The target is a DUF4362 domain-containing protein from Bacillaceae.

Target sequence: MIKIKKTSKLLGTVDMHGDIENIDRFKKFINNFDKGQKDSIRVIRYTTEGDPVLRDLEYDGEAIISTFDTRRDKYGKGSINTATCESIEEVETAERTDYLLDDCENIADHTILVIWK

Starting nanobody, numbered sequentially along the chain: QVQLQESGGGLVQAGGSLRLSCAASGHTLSGFTVGWFRQAPGKEREFVGAIKRGSDETSYADSVKDRFTISRDNAKNTVYLEMNNLKPEDTAVYYCAAARRLLSDRYPPENFAYWGQGTQVTVSS

Structure prediction before any mutation:
Amino acid sequence: MIKIKKTSKLLGTVDMHGDIENIDRFKKFINNFDKGQKDSIRVIRYTTEGDPVLRDLEYDGEAIISTFDTRRDKYGKGSINTATCESIEEVETAERTDYLLDDCENIADHTILVIWK
Amino acid sequence: QVQLQESGGGLVQAGGSLRLSCAASGHTLSGFTVGWFRQAPGKEREFVGAIKRGSDETSYADSVKDRFTISRDNAKNTVYLEMNNLKPEDTAVYYCAAARRLLSDRYPPENFAYWGQGTQVTVSS
Repeated sequence: MIKIKKTSKLLGTVDMHGDIENIDRFKKFINNFDKGQKDSIRVIRYTTEGDPVLRDLEYDGEAIISTFDTRRDKYGKGSINTATCESIEEVETAERTDYLLDDCENIADHTILVIWK
Repeated sequence: QVQLQESGGGLVQAGGSLRLSCAASGHTLSGFTVGWFRQAPGKEREFVGAIKRGSDETSYADSVKDRFTISRDNAKNTVYLEMNNLKPEDTAVYYCAAARRLLSDRYPPENFAYWGQGTQVTVSS
């Protein structure tokens, strides 16, 4: 737990069932994407059972490569899905903001992060 | 790296029509959400309308709905704002803005990374 949090704080954003650690790193990634500046980030989300699922995003200034790694989720078979996406969608409602990968090839799960409020 | 320039502003009588253009250089607009904003003297910049990346779906502020139309011409790398039945309260500096993100629900100015310099529209009675 503490080791994972320290690693995620240095390398990316962690979503603990809606309690998001290091959200400023995610906002920096979005800002870099908006400006066409390359960046990369790891977003770690936890299942209800406490297993981490990892999404690595690499933006090269033209496309986003998403690597979604569920091999640590003990309730599924586990897999790695790599997708190429052109953009990010922001869907804001009164309850939450969803950040989704947009215009993708070979994607299994579009959700990057959900921010409640 | 993306440069936007508005044109087509000017003086028009109430009830008249005007078409603004937002031309881009340095990059194609086809992959961008393009928004139109306006700012009257002493007021905050307000959303007018947008055309989404990909689908070209359009959205409009209630105050301009059914009077304004946004369209995209990818061959000319230009987005248009066609304004009909203009009213004195439409008087403002009009800005186009572009975002790499698909914006689906709200269009806050901070989500747009690229802005034009603005073009004045004045509607006289």

All structures and changes in binding here come from prediction, not measurement.

What does p.Arg100Ser + p.Arg101Gln do in the binder's CDR3?

Result: The calculation strongly disfavors it. Both arginines lie against the target's helical Phe33 and Asp34, and Arg101 forms salt bridges with target Asp34 and Glu90. The shorter, neutral replacements yield no reliable pose, so the starting nanobody remains the working design.

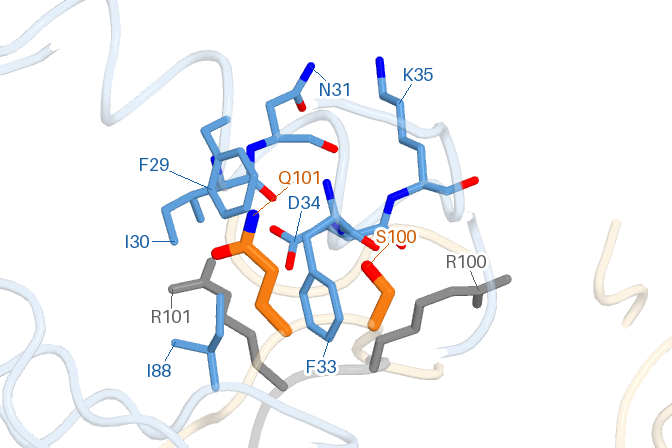
Mutations p.Arg100Ser + p.Arg101Gln, overlaid on the earlier pose near target Phe33 and Asp34, with old side chains gray, new ones orange and target residues blue. Here and below, any dashes link polar atoms that lie close in one sampled model; the discussion ignores those that don't recur across predictions.

How does p.Arg101His + p.Ala113Tyr fare?

Result: It is heavily disfavored, and the complex cannot be modelled with confidence. Histidine lacks Arg101's reach and dependable charge, while tyrosine may crowd target Asp34, which Ala113 rests against.

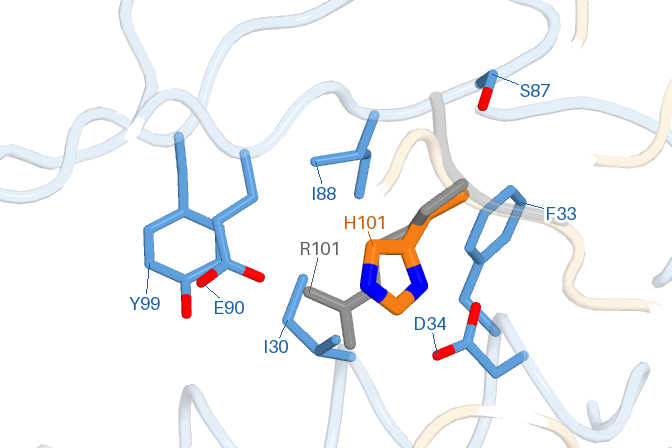
Mutation p.Arg101His near target Ile30, Phe33, Asp34 and Glu90.

What comes of p.Leu102Thr + p.Asn111Lys in CDR3?

Result: The calculation favors this pair, which becomes the working design. Thr102 keeps leucine's backbone hydrogen bonds to the target strand at Ile88 and Glu90, and its hydroxyl can bond to target Asp102. Lys111 replaces a hydrogen bond to target Glu90 with salt bridges to Glu90 and Glu92. Both suit an acidic surface, and either could explain the gain.

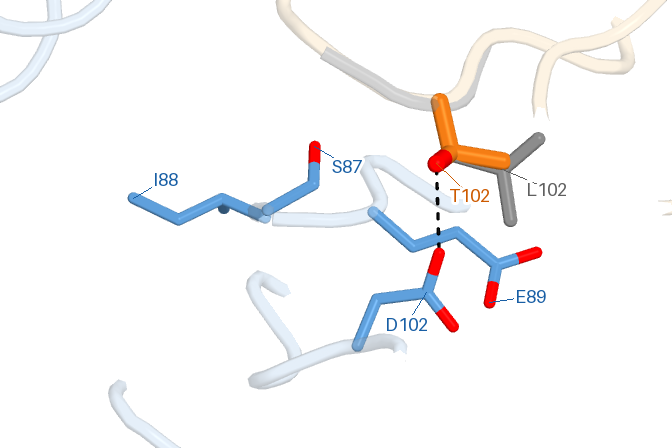
Mutation p.Leu102Thr beside target Ile88, Glu89 and Asp102.

What about p.Thr102Lys + p.Lys111Ser?

Result: The pair is neither favored nor disfavored, and is not kept. Lys102 preserves the backbone pairing but only leans on target Asp102, and Ser111 gives up the salt bridges. Those bridges seem dispensable, unless the new lysine compensates.

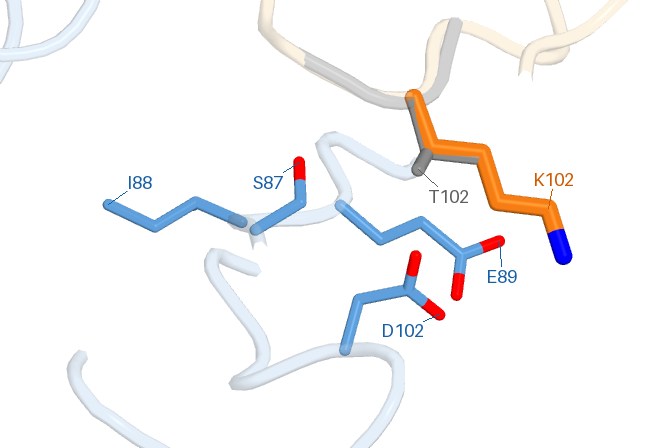
Mutation p.Thr102Lys beside target Ile88, Glu89 and Asp102.

How does p.Lys52Asp + p.Arg53Ser play out in CDR2?

Result: It is sharply disfavored, with no dependable pose. Lys52 had paired with target Glu89, and Arg53 with target Asp102 and Asp103. Removing both positive charges and adding a negative one probably sets the loop against this acidic patch.

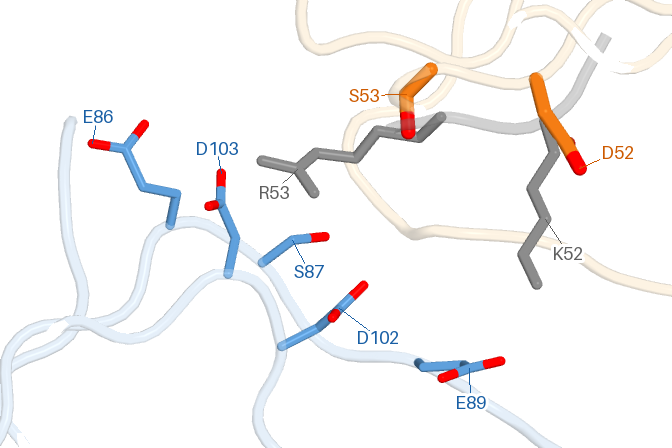
Mutations p.Lys52Asp + p.Arg53Ser near target Glu89, Asp102 and Asp103.

What follows from p.Arg101Lys + p.Tyr114Ser?

Result: The calculation weighs heavily against it. Lys101 retains the salt bridges to target Asp34 and Glu90 but no longer reaches target Ile30. Ser114 loses tyrosine's hydrogen bond to the backbone of target Lys35. Charge alone may not replace arginine's broad, flat end, though the tyrosine's loss could also matter.

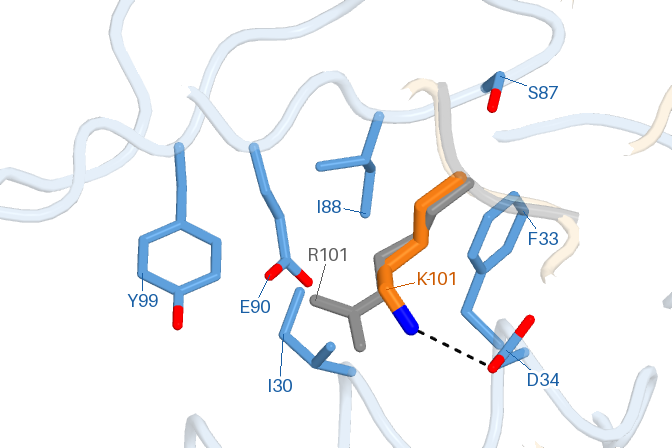
Mutation p.Arg101Lys among target Ile30, Phe33, Asp34 and Glu90.

What is the effect of p.Arg100Asp + p.Lys111Arg?

Result: This trial is strongly disfavored and gives no trustworthy pose. Arg111 keeps the charge that faced target Glu90 and Glu92. The likelier cause is Asp100, which puts a short acid where arginine lay against target Phe33, Asp34 and Gly36.

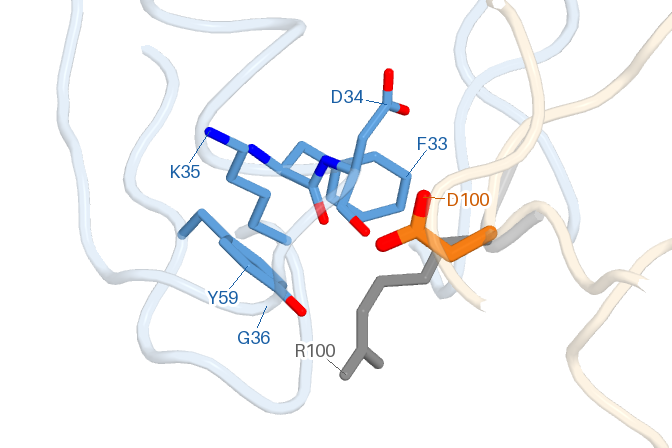
Mutation p.Arg100Asp, overlaid on the earlier pose near target Phe33, Asp34 and Gly36.

How is p.Thr102Leu + p.Leu103Asp received?

Result: It is disfavored by a wide margin, and its placement is uncertain. Leucine cannot make Thr102's hydrogen bond to target Asp102, but the starting design accommodated it. Suspicion therefore falls on the binder's new Asp103, an acid where leucine had grazed target Glu90.

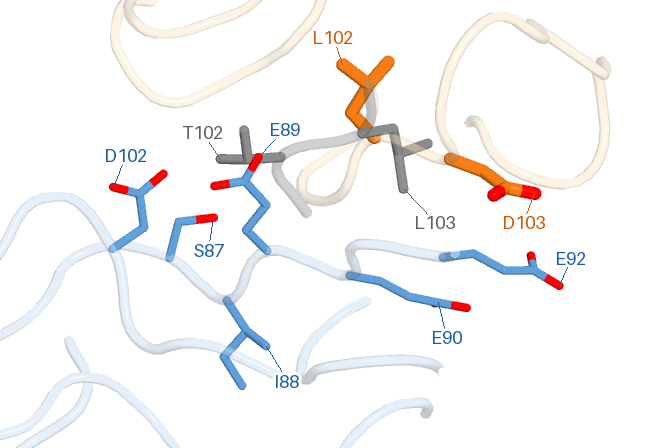
Mutations p.Thr102Leu + p.Leu103Asp near target Glu89, Glu90 and Asp102.

Where does p.Leu103Pro + p.Lys111Val lead?

Result: The calculation is essentially indifferent, so the working design stands. Pro103, like leucine, only brushes target Glu90. Val111 forfeits the salt bridges to target Glu90 and Glu92, again suggesting they are optional. Some hydrogen bonds lapse elsewhere, while Arg101 gains contact with target Ile88.

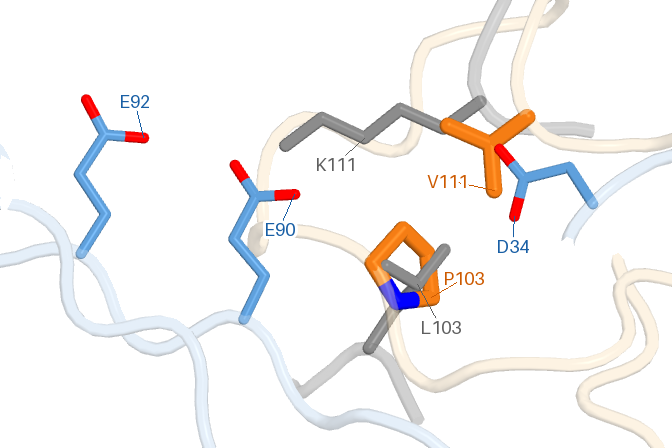
Mutations p.Leu103Pro + p.Lys111Val near target Asp34, Glu90 and Glu92.

What happens with p.Leu103Asp + p.Asp105Thr?

Result: The pair is disfavored. The binder's Asp103 sits close to target Glu90, like charge against like, and Thr105 loses aspartate's hydrogen bond to the backbone of target Glu92. Repulsion plausibly contributes, since both trials with this mutation fall behind.

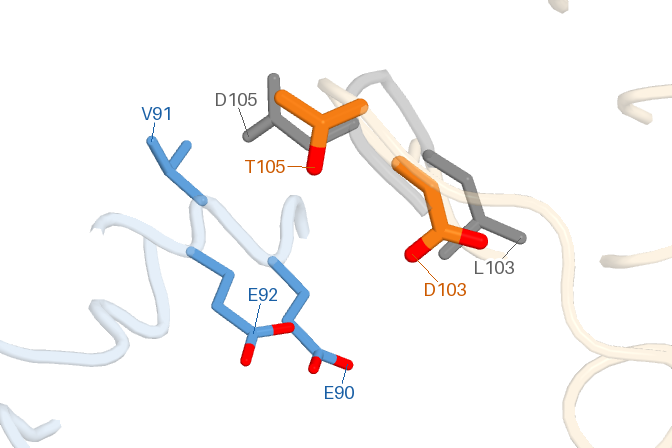
Mutations p.Leu103Asp + p.Asp105Thr beside target Glu90, Val91 and Glu92.

How does the calculation treat p.Arg100Asp + p.Tyr114Thr?

Result: It disfavors the pair strongly and finds no convincing pose. Asp100 again brings negative charge toward target Asp34, and threonine is probably too short for Tyr114's bond to the backbone of target Lys35. Their effects cannot be separated.

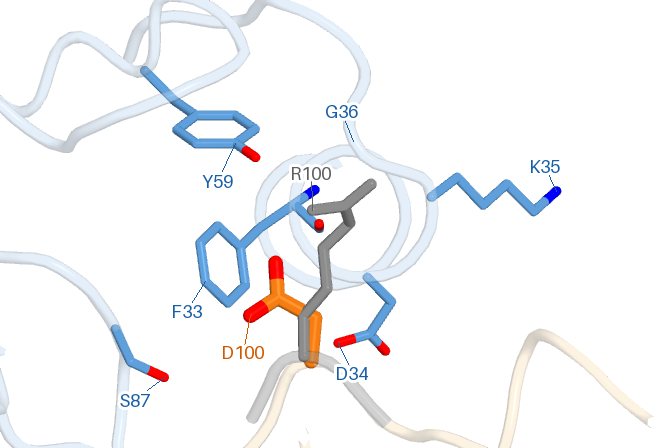
Mutation p.Arg100Asp, overlaid on the earlier pose near target Phe33, Asp34 and Ser87.

What does p.Arg100Thr + p.Arg106Tyr bring?

Result: The change is greatly disfavored. Thr100 keeps most of arginine's contacts, losing only target Gly36, and Tyr106 skims target Glu92 as arginine did. These contacts hardly explain the drop; shedding positive charge near an acidic surface might.

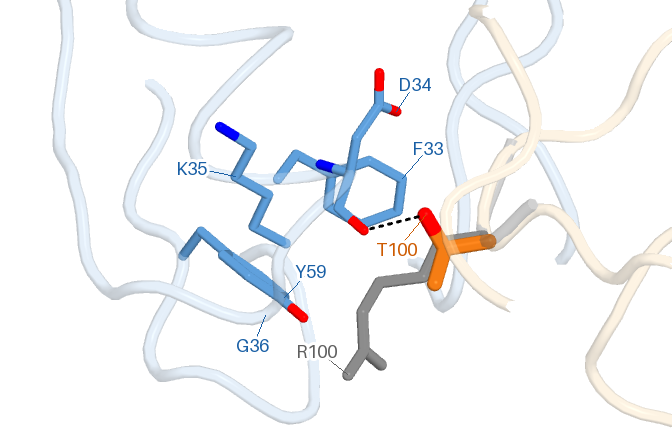
Mutation p.Arg100Thr beside target Phe33, Asp34 and Gly36.

What of p.Ser30Asn + p.Ala99Val, in CDR1 and CDR3?

Result: Favored by the calculation, both mutations join the working design. Binder position 30 makes no lasting contact before or after, and Val99 just reaches target Asp34. Nearby, Arg101 settles against target Ile88, while Ser104 gains a backbone bond to target Glu90 and contact with Val91. The benefit may be indirect, through loop shape.

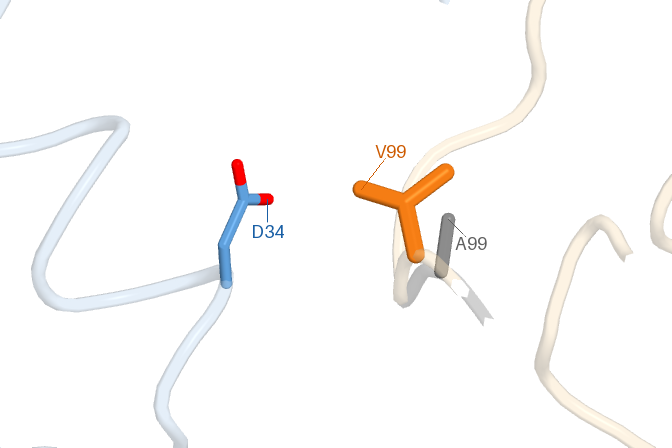
Mutation p.Ala99Val near target Asp34.

How does p.Val99His + p.Ala113His turn out?

Result: It is severely disfavored, leaving the binding mode unresolved. Both original side chains are small and lightly touch target Asp34. Histidine rings may not fit beside the helix, or may distort the base of CDR3.

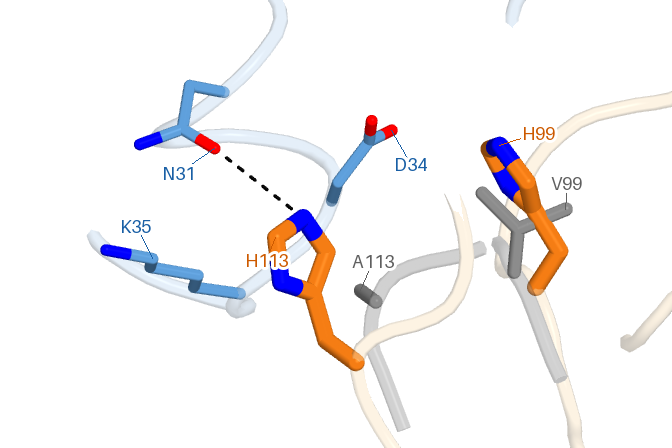
Mutations p.Val99His + p.Ala113His near target Asn31, Asp34 and Lys35.

What is the outcome of p.Arg101Tyr + p.Arg106Leu?

Result: The calculation strongly disfavors it, and no credible pose emerges. Tyrosine might cover target Ile30, Phe33 and Ile88, but cannot form Arg101's salt bridges to Asp34 and Glu90. Leucine likewise cannot replace Arg106's bridge to target Glu92.

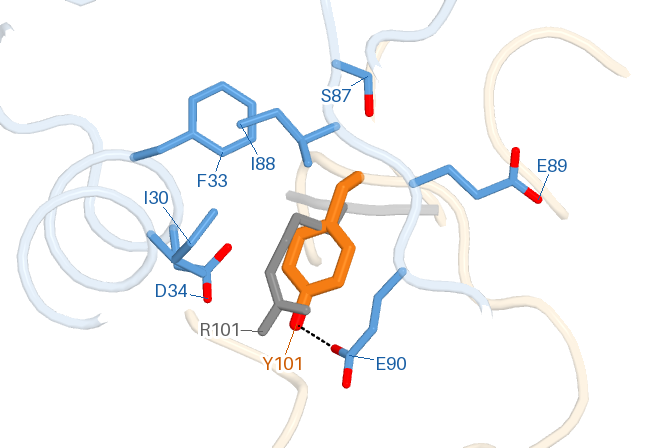
Mutation p.Arg101Tyr among target Ile30, Phe33, Asp34, Ile88 and Glu90.

What does p.Ser104Glu + p.Lys111Arg change?

Result: The variant is heavily disfavored. Arg111 reproduces lysine's salt bridges to target Glu90 and Glu92. Glu104 keeps the backbone pairing but trades serine's hydrogen bond to target Glu89 for a close approach of like charges, the more probable cause.

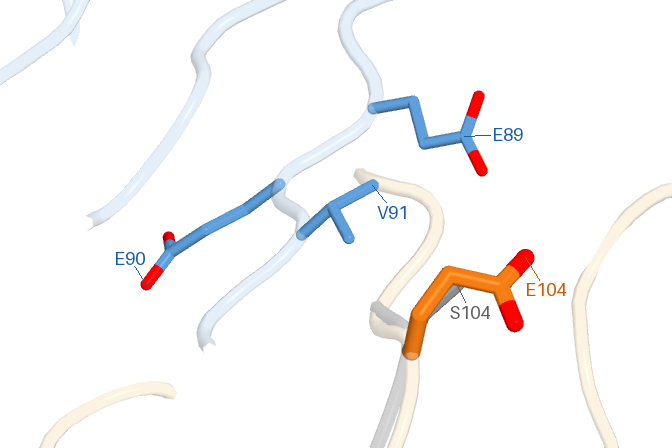
Mutation p.Ser104Glu beside target Glu89, Glu90 and Val91.

How does p.Gly54Lys + p.Asp105Gly, in CDR2 and CDR3, compare?

Result: The calculation favors it, and both mutations carry forward. Where glycine made no stable contact, Lys54 forms salt bridges with target Glu86 and Asp103. Gly105 removes an acid that grazed target Glu92. Ser104 loses its bond to target Glu89 but gains backbone pairing with Glu92. Better charge matching could account for either mutation helping.

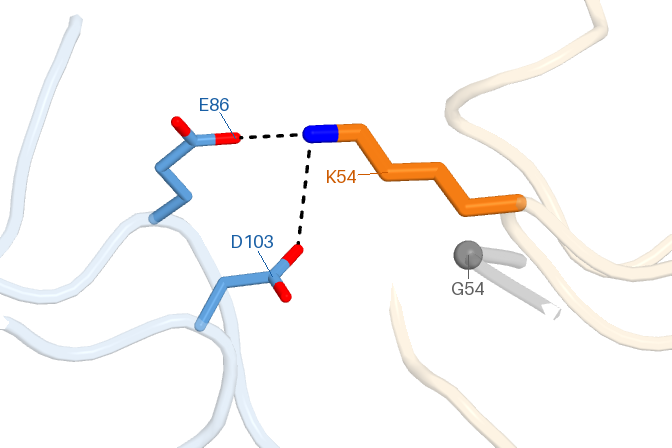
Mutation p.Gly54Lys near target Glu86 and Asp103.

What results from p.Leu103Ser + p.Ser104Gly?

Result: It is strongly disfavored and set aside. Ser103 has less contact with target Glu90 than leucine had, and Gly104 loses contact with target Val91 and backbone pairing with Glu92. Arg106's salt bridge to that glutamate also disappears. Adjacent glycines at 104 and 105 may leave the loop too flexible.

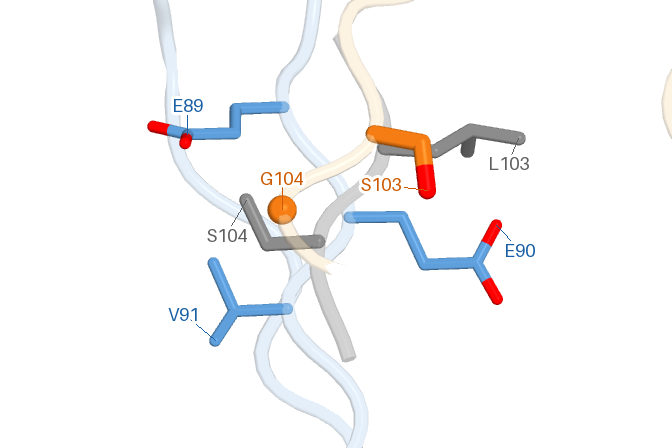
Mutations p.Leu103Ser + p.Ser104Gly beside target Glu89, Glu90 and Val91.

Which design comes out best overall?

It carries p.Ser30Asn + p.Gly54Lys + p.Ala99Val + p.Leu102Thr + p.Asp105Gly + p.Asn111Lys. The calculation favors it greatly over the start and models its interface confidently.

Final sequence: QVQLQESGGGLVQAGGSLRLSCAASGHTLNGFTVGWFRQAPGKEREFVGAIKRKSDETSYADSVKDRFTISRDNAKNTVYLEMNNLKPEDTAVYYCAAVRRTLSGRYPPEKFAYWGQGTQVTVSS

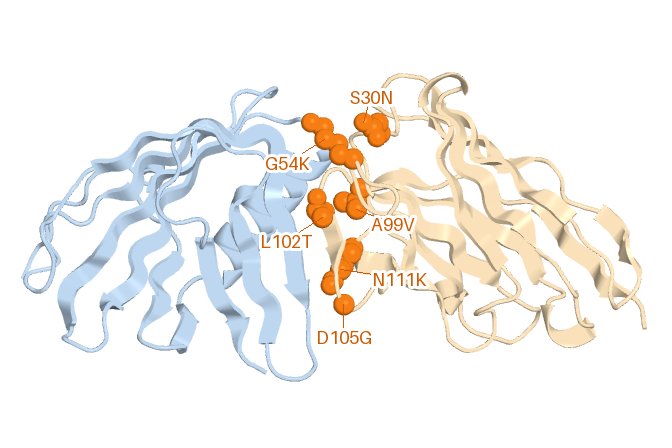
The whole final complex, target pale blue and binder pale orange, with side chains that differ from the start as orange spheres.

What does this target want from a binder?

The predictions favor a positively charged binder whose CDR3 pairs backbone to backbone with the target strand from Ile88 to Glu92. Binder positions 102 and 104 supply that pairing: threonine at 102 also bonds to target Asp102, though other side chains fit, and serine is preferred at 104.

Arg100 and Arg101 appear to anchor the loop against the target helix at Phe33 and Asp34, with Arg101 combining nonpolar contact and salt bridges. Every variant replacing either falls far behind, although each carries a second mutation. In CDR2, Arg53 and Lys54 suit target Glu86, Asp102 and Asp103. The favored design also retains Arg106 against target Glu92 and Tyr114 against the helix backbone, while position 111 seems tolerant.

The predictions argue against acids at binder positions 52, 100, 103 and 104, bulky rings at 99 and 113, and a glycine at 104 next to another at 105.